# Fitting a minibinder to a Sce7726 family protein

The binder covers two patches on its target, a Sce7726 family protein from Ramlibacter henchirensis. One is a largely hydrophobic face formed by strands, where the binder's helix rests. The other is an extended strand that pairs with the binder's first strand.

Target sequence: MFEELQIEHGSARVDLALIGSELQAYELKSDADDFGRLHNQIHAYNRVFDRITIVTGPLHAQGALKIVPSWWGVMCVSRNAAGALVGETLREASLHDRQDPQSIAMLLWRDEALLALQAEAEQHKTSTRATRTQLQAELARTLGLSALRTAVAQFLLNRTFSIKVPTRSAPSGGLSHPDANYLDSRFQL

Starting minibinder, 91 residues: NPPRTETEIVGELDIEVKPVLDENGKRIFEMKTSVIMDVKIRHIDKDGNATDVYPHIDYKETKYIENPEALAMELIKALMGYKMLVESFLQ

All structures here, and all verdicts on binding, come from computation rather than measurement. Each mutant is built on the running best and compared with it, and substitutions always refer to the binder.

## p.Ala72Thr

What is the expected affinity change for p.Ala72Thr? An increase. In the binder's helix, alanine touches target Leu18, while threonine also reaches target Tyr26. The larger, branched side chain probably fills this spot more fully, and it is carried forward.

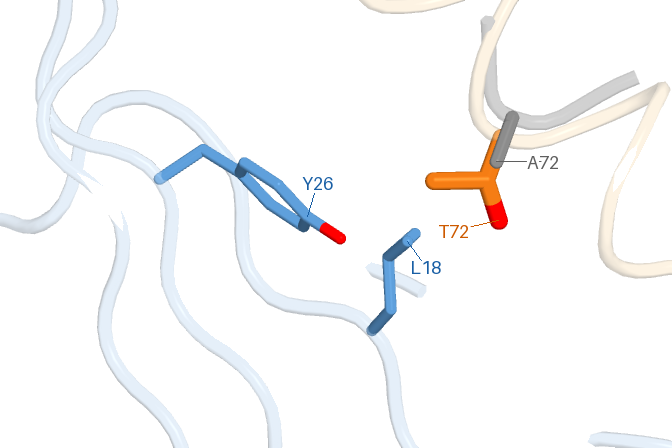
p.Ala72Thr, with the old side chain gray, the new one orange, and target Leu18 and Tyr26 blue. Dashes in these pictures mark polar contacts in a single prediction; the description keeps to bonds found in a majority of the models.

## p.Met80Leu/p.Leu85Phe

Does p.Met80Leu/p.Leu85Phe cost us anything? Yes, predicted binding falls. Binder Met80 extends from the helix to target Leu28, Val55, Thr56 and Val77, whereas leucine meets only target Ser30 and Val77. The new phenylalanine adds target Leu183, and the binder shifts. Losing methionine's reach may outweigh that addition, though neither substitution is tested alone.

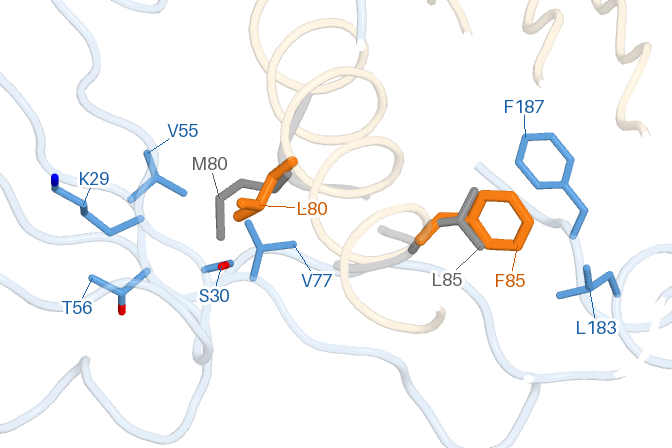
p.Met80Leu/p.Leu85Phe with target Ser30, Val55, Val77, Leu183 and Phe187.

## p.Ile15Val/p.Asp38Val

Is p.Ile15Val/p.Asp38Val stronger or weaker than the running best? Neither; it is predicted to bind equivalently and is not kept. Binder position 15 pairs with target Ile163 through its backbone, which valine preserves. Binder position 38, on the second strand, has no lasting target contact either way.

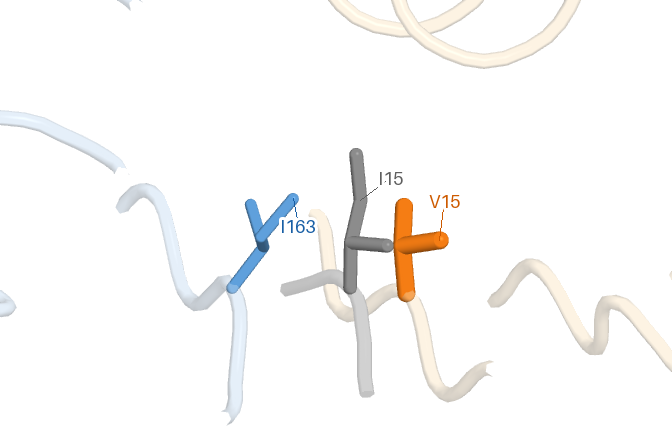
p.Ile15Val beside target Ile163.

## p.Pro55Ser

What's the likely effect of p.Pro55Ser? No real change is predicted. Neither residue engages the target steadily from the binder's third strand, so proline stays.

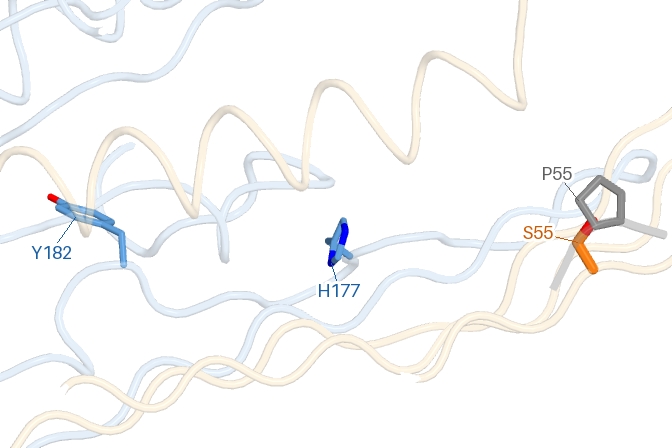
p.Pro55Ser with target His177 and Tyr182.

## p.Glu16Asp/p.Lys77Leu

Would you judge p.Glu16Asp/p.Lys77Leu a better or a worse binder? A better one, as modelled. On the helix, lysine touches target Leu85, while leucine also meets target Val77 and Val86 in a shifted pose. Either acid at binder position 16 only grazes target Phe161 and Ser162. Matching leucine to a hydrophobic patch plausibly helps, but its effect is not isolated. Both substitutions are carried forward.

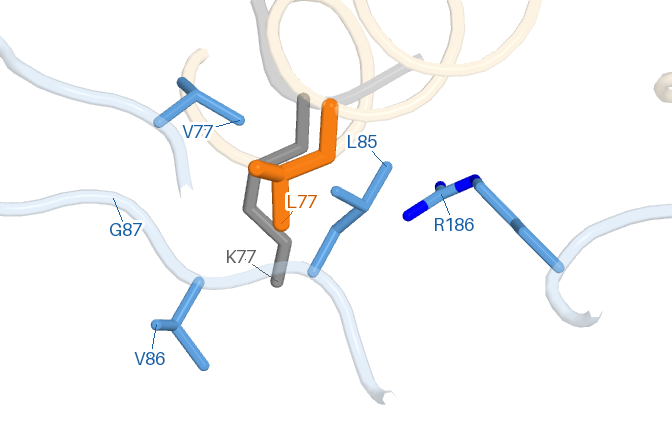
p.Lys77Leu with target Val77, Leu85 and Val86.

## p.Thr7Val/p.Tyr59Phe

How is affinity expected to change with p.Thr7Val/p.Tyr59Phe? Hardly at all. Both threonine and valine on the first strand merely brush the target around Pro171, and neither ring at binder position 59 holds a contact. The running best stands.

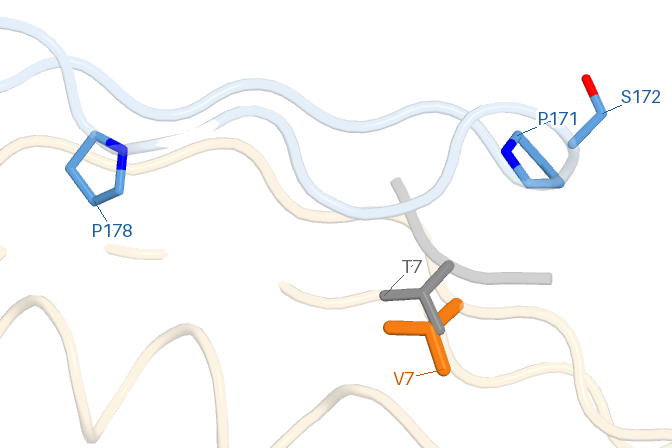
p.Thr7Val with target Pro171, Ser172 and Pro178.

## p.Glu12Leu/p.Met84Glu

Does p.Glu12Leu/p.Met84Glu cost any binding? No, predicted binding holds. On the first strand, leucine keeps target Pro166 and adds target Lys164. On the helix, glutamate trades methionine's packing against target Leu85 for a salt bridge to target Arg79. The binder moves, and gains and losses may cancel. Neither substitution is kept.

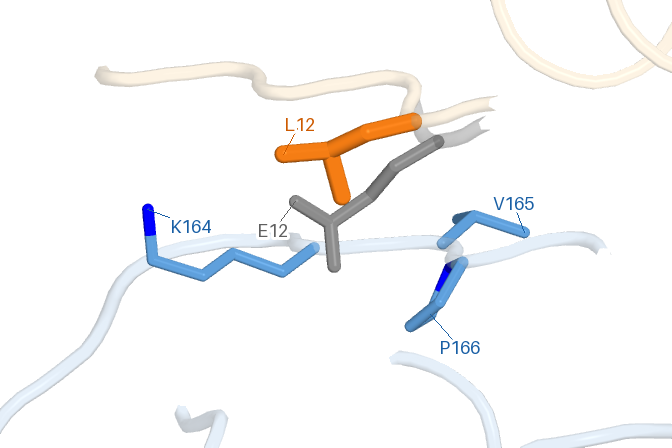
p.Glu12Leu beside target Lys164, Val165 and Pro166.

## p.His43Leu/p.Leu77Asn

Which better describes p.His43Leu/p.Leu77Asn, stronger or weaker? Weaker, by prediction. Asparagine retains target Leu85 but gives up target Val77 and Val86. Binder position 43, on the second strand, has no steady contact before or after, so the likelier cause is a short, polar side chain facing a hydrophobic patch.

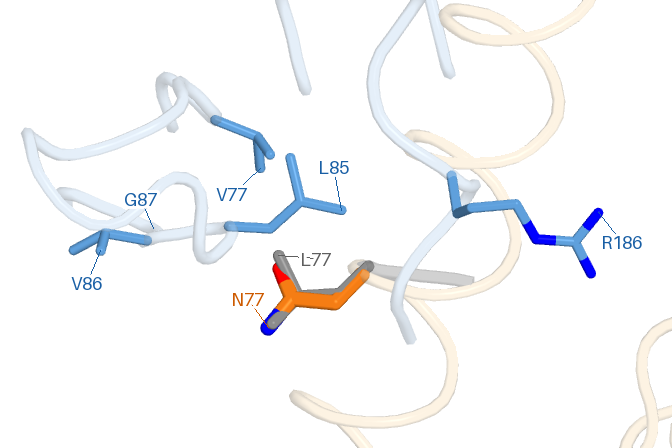
p.Leu77Asn with target Val77, Leu85 and Val86.

## p.Glu6Gln

What is p.Glu6Gln likely to do? Nothing much to computed binding. Early in the first strand, glutamate rests against target Ser172, while glutamine only skims it and target Pro171. This charge seems dispensable, and the running best is unchanged.

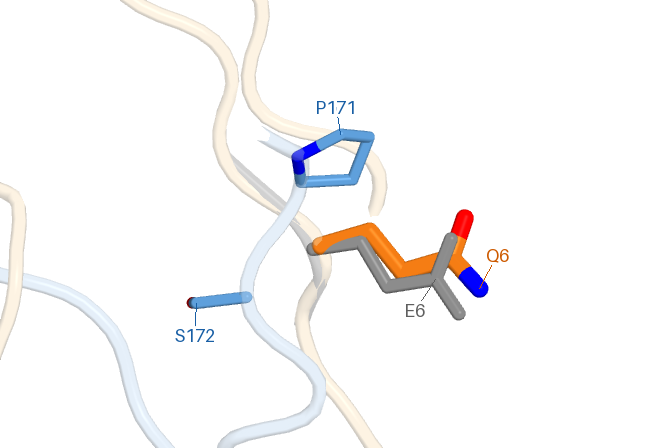
p.Glu6Gln near target Pro171 and Ser172.

## p.Lys63Glu/p.Glu87Lys

Does p.Lys63Glu/p.Glu87Lys make a better or a worse binder? A worse one, as computed. Salt bridges appear from binder Glu63, on the third strand, to target Arg186, and from binder Lys87, on the helix, to target Asp33. However, the hydrogen bond from binder Glu87 to target Ser30 disappears, and binder Met73 leaves target Gly87. That bond may matter more than relieving the like charges at target Asp33.

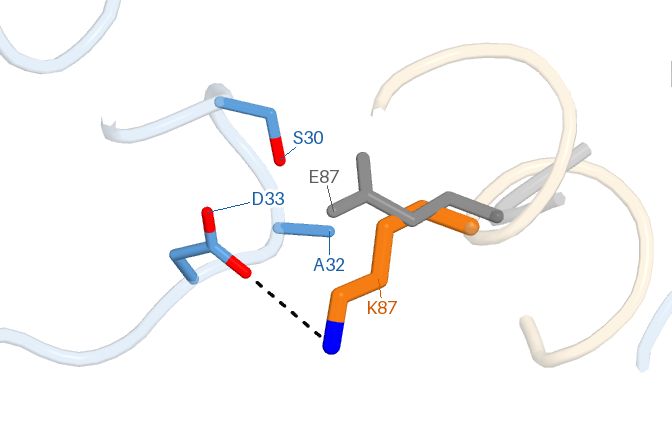
p.Glu87Lys with target Ser30, Ala32 and Asp33.

## p.Tyr59Asp/p.Glu87Asp

What affinity change should we expect from p.Tyr59Asp/p.Glu87Asp? None to speak of is predicted. Binder Asp87 keeps the hydrogen bond to target Ser30 without crowding target Asp33, and binder position 59 remains unengaged. The pose shifts and binder Met73 loses target Gly87, yet the shorter acid appears adequate. The pair is not adopted.

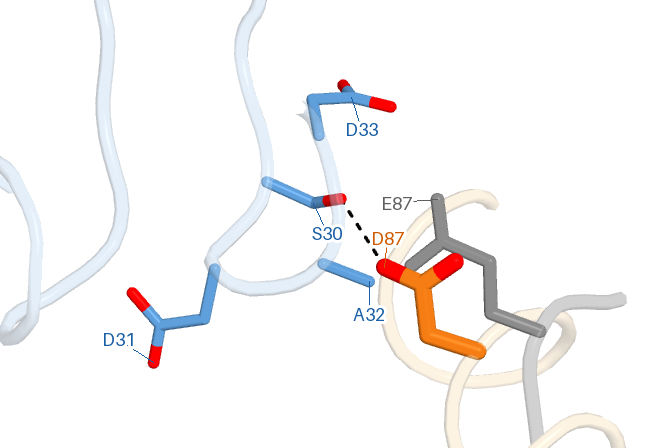
p.Glu87Asp with target Ser30, Ala32 and Asp33.

## p.Pro68Asp/p.Glu87Ile

Is there a cost to p.Pro68Asp/p.Glu87Ile? Yes, a large loss in predicted binding. Isoleucine still touches target Ala32, but its side chain cannot hydrogen-bond to target Ser30. Earlier in the helix, aspartate loses proline's faint contact with target Met1. The binder shifts, and its Met73 leaves target Gly87. The missing bond is again a suspect, though both substitutions may contribute.

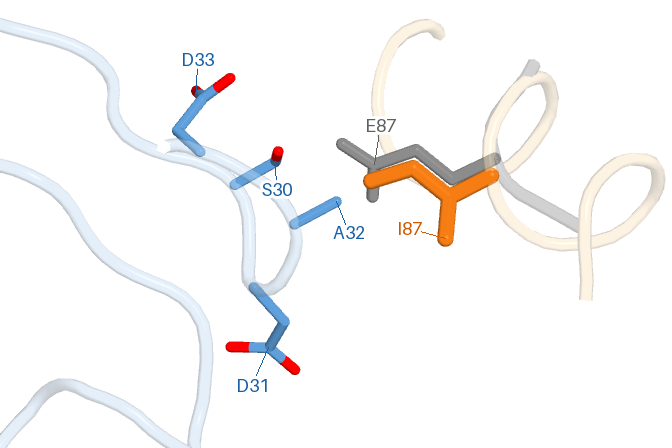
p.Glu87Ile with target Ser30, Ala32 and Asp33.

## p.Ile15Leu/p.Ala78Pro

Is p.Ile15Leu/p.Ala78Pro a stronger or a weaker binder? Weaker, in the model. Leucine keeps the backbone pairing with target Ile163 and adds packing there. Proline brushes target Arg186 and Phe187, where alanine has no steady contact. These contacts do not explain the loss, but proline lacks a backbone amide hydrogen and may disrupt the helix.

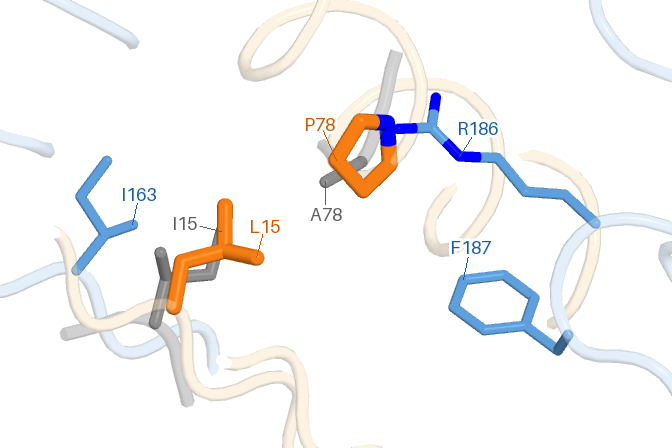
p.Ile15Leu/p.Ala78Pro with target Ile163, Arg186 and Phe187.

## p.Met73Phe/p.Gln91His

What's the likely effect of p.Met73Phe/p.Gln91His? A predicted loss in binding. On the helix, phenylalanine meets target Met75 and Gly87 just as methionine does, and the binder's last residue stays unengaged. As the pose changes, binder Leu90 gains target Leu175 while binder Leu77 loses target Val86. The rigid ring may nudge the helix out of place.

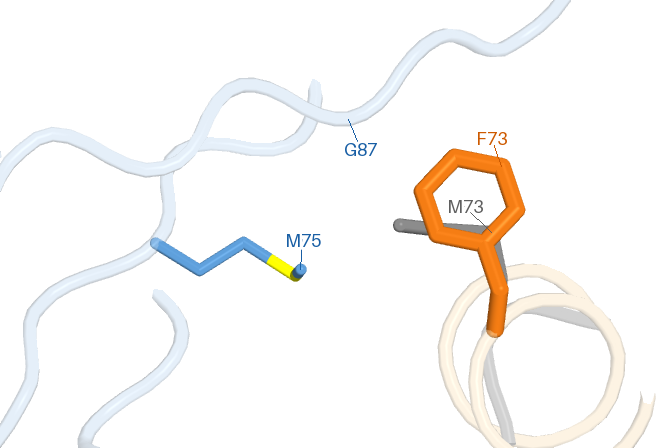
p.Met73Phe with target Met75 and Gly87.

## p.Leu77Glu/p.Met80Phe

Would you call p.Leu77Glu/p.Met80Phe better or worse? Worse, by prediction. Phenylalanine keeps methionine's partners and adds target Lys29, Ser30 and Gly57. Glutamate, however, loses target Val77 and Val86 and scarcely reaches target Leu85. A charge probably suits this patch poorly, and the ring's own effect cannot be separated.

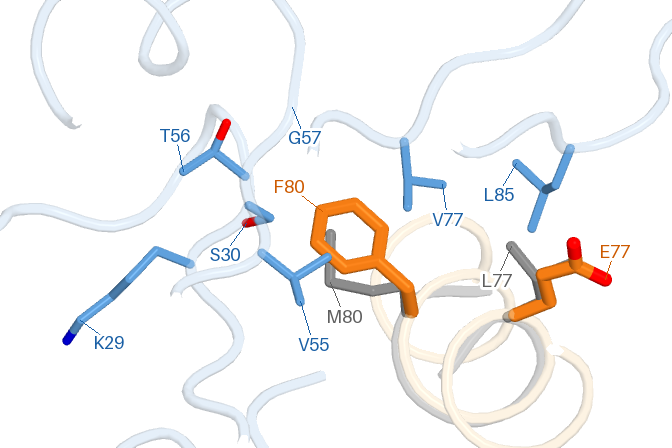
p.Leu77Glu/p.Met80Phe with target Lys29, Ser30, Gly57, Val77 and Leu85.

## p.Pro55Lys/p.Met84Leu

What is the expected affinity change for p.Pro55Lys/p.Met84Leu? An increase. On the helix, leucine lies against target Leu85 as methionine does, and binder position 55 still holds no contact. The pose shifts and binder Glu87 loses target Ala32. The contacts leave the gain unexplained, and both substitutions are carried forward.

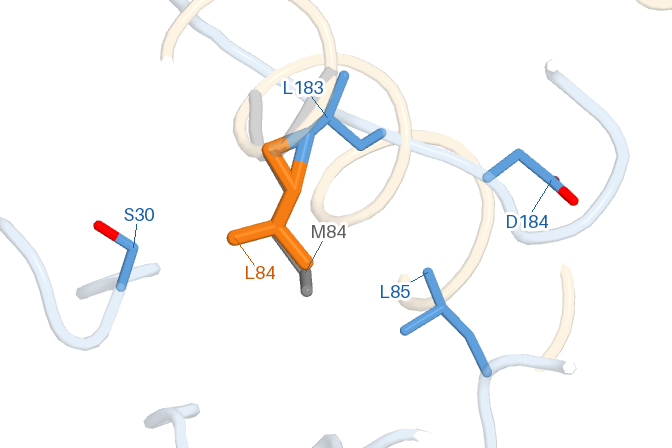
p.Met84Leu with target Ser30, Leu85, Leu183 and Asp184.

## p.Asp14Glu/p.Lys63Asn

Does p.Asp14Glu/p.Lys63Asn cost us anything? Yes, predicted binding drops sharply. On the first strand, aspartate forms a salt bridge with target Lys164, whereas the longer glutamate touches it without bridging. Binder position 63 has no steady contact with either residue in place. The acid's length may be crucial, although an indirect role for binder Lys63 remains possible.

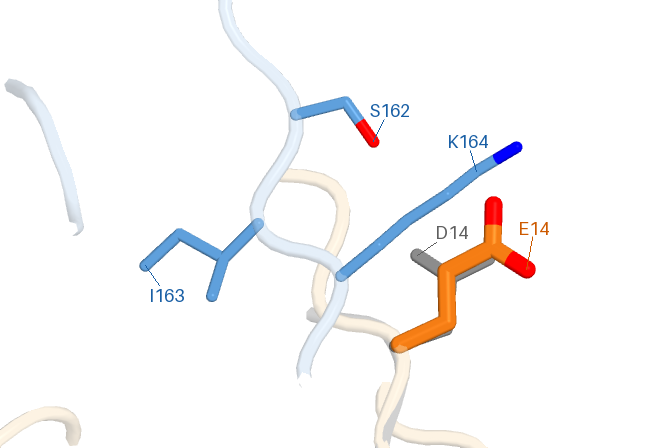
p.Asp14Glu beside target Ser162, Ile163 and Lys164.

## p.Met80Trp/p.Lys83Tyr

Which describes p.Met80Trp/p.Lys83Tyr, stronger or weaker? Weaker, as computed. Tryptophan spreads beyond target Leu28 and Val77 onto their neighbours. Tyrosine hydrogen-bonds to target Asp15 and touches target Leu28, but forfeits lysine's salt bridge to target Asp33. Binder Tyr82 also loses its packing against target Thr167. Extra bulk on the helix, the lost bridge, or both may be responsible.

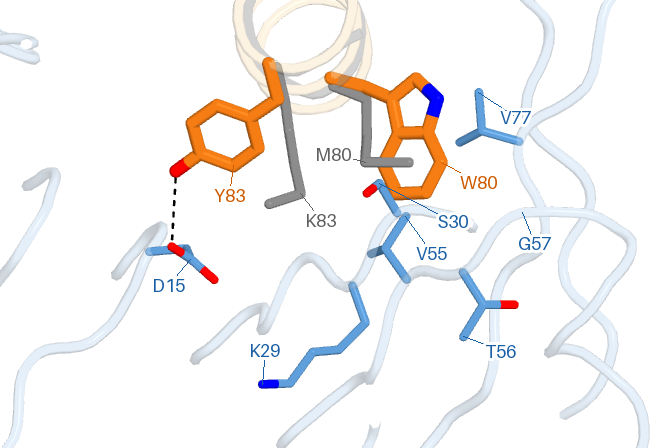
p.Met80Trp/p.Lys83Tyr with target Asp15, Ser30, Val55 and Val77.

## What this target wants from a binder

The best design overall carries p.Glu16Asp/p.Pro55Lys/p.Ala72Thr/p.Lys77Leu/p.Met84Leu and is predicted to bind far better than the start.

Final sequence: NPPRTETEIVGELDIDVKPVLDENGKRIFEMKTSVIMDVKIRHIDKDGNATDVYKHIDYKETKYIENPEALTMELILALMGYKLLVESFLQ

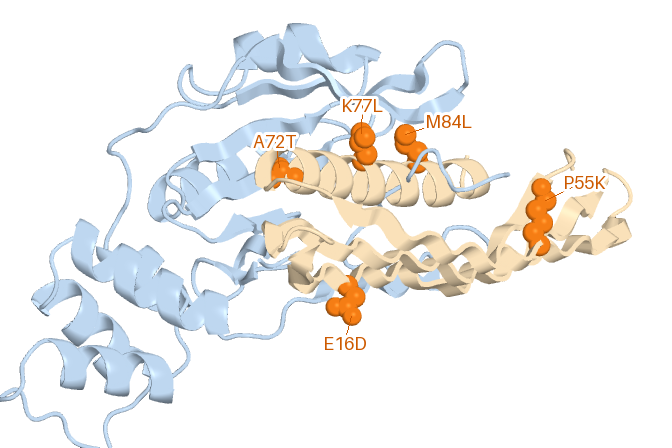
The final complex, with the target pale blue, the binder pale orange, and side chains that differ from the start as orange spheres.

Along the binder's first strand, the predictions favor backbone pairing from positions 9, 11, 13 and 15 to target Ser169, Thr167, Val165 and Ile163. They also appear to favor aspartate at binder position 14, opposite target Lys164.

On the helix, they favor moderately sized hydrophobic side chains: binder Met73, Ile76, Leu77, Leu79, Met80 and Leu84. Binder Thr72, the only gain traced to a single substitution, extends this packing to target Tyr26. At the polar rim, the favored designs keep binder Lys83 against target Asp33 and an acid at binder position 87 that hydrogen-bonds to target Ser30.

The predictions argue against polar residues at binder position 77, replacing binder Met73 or Met80 with a ring, shortening the latter, or placing proline mid-helix. These warnings are inferences, since each comes from paired substitutions. Extra contacts and new salt bridges alone do not guarantee stronger predicted binding.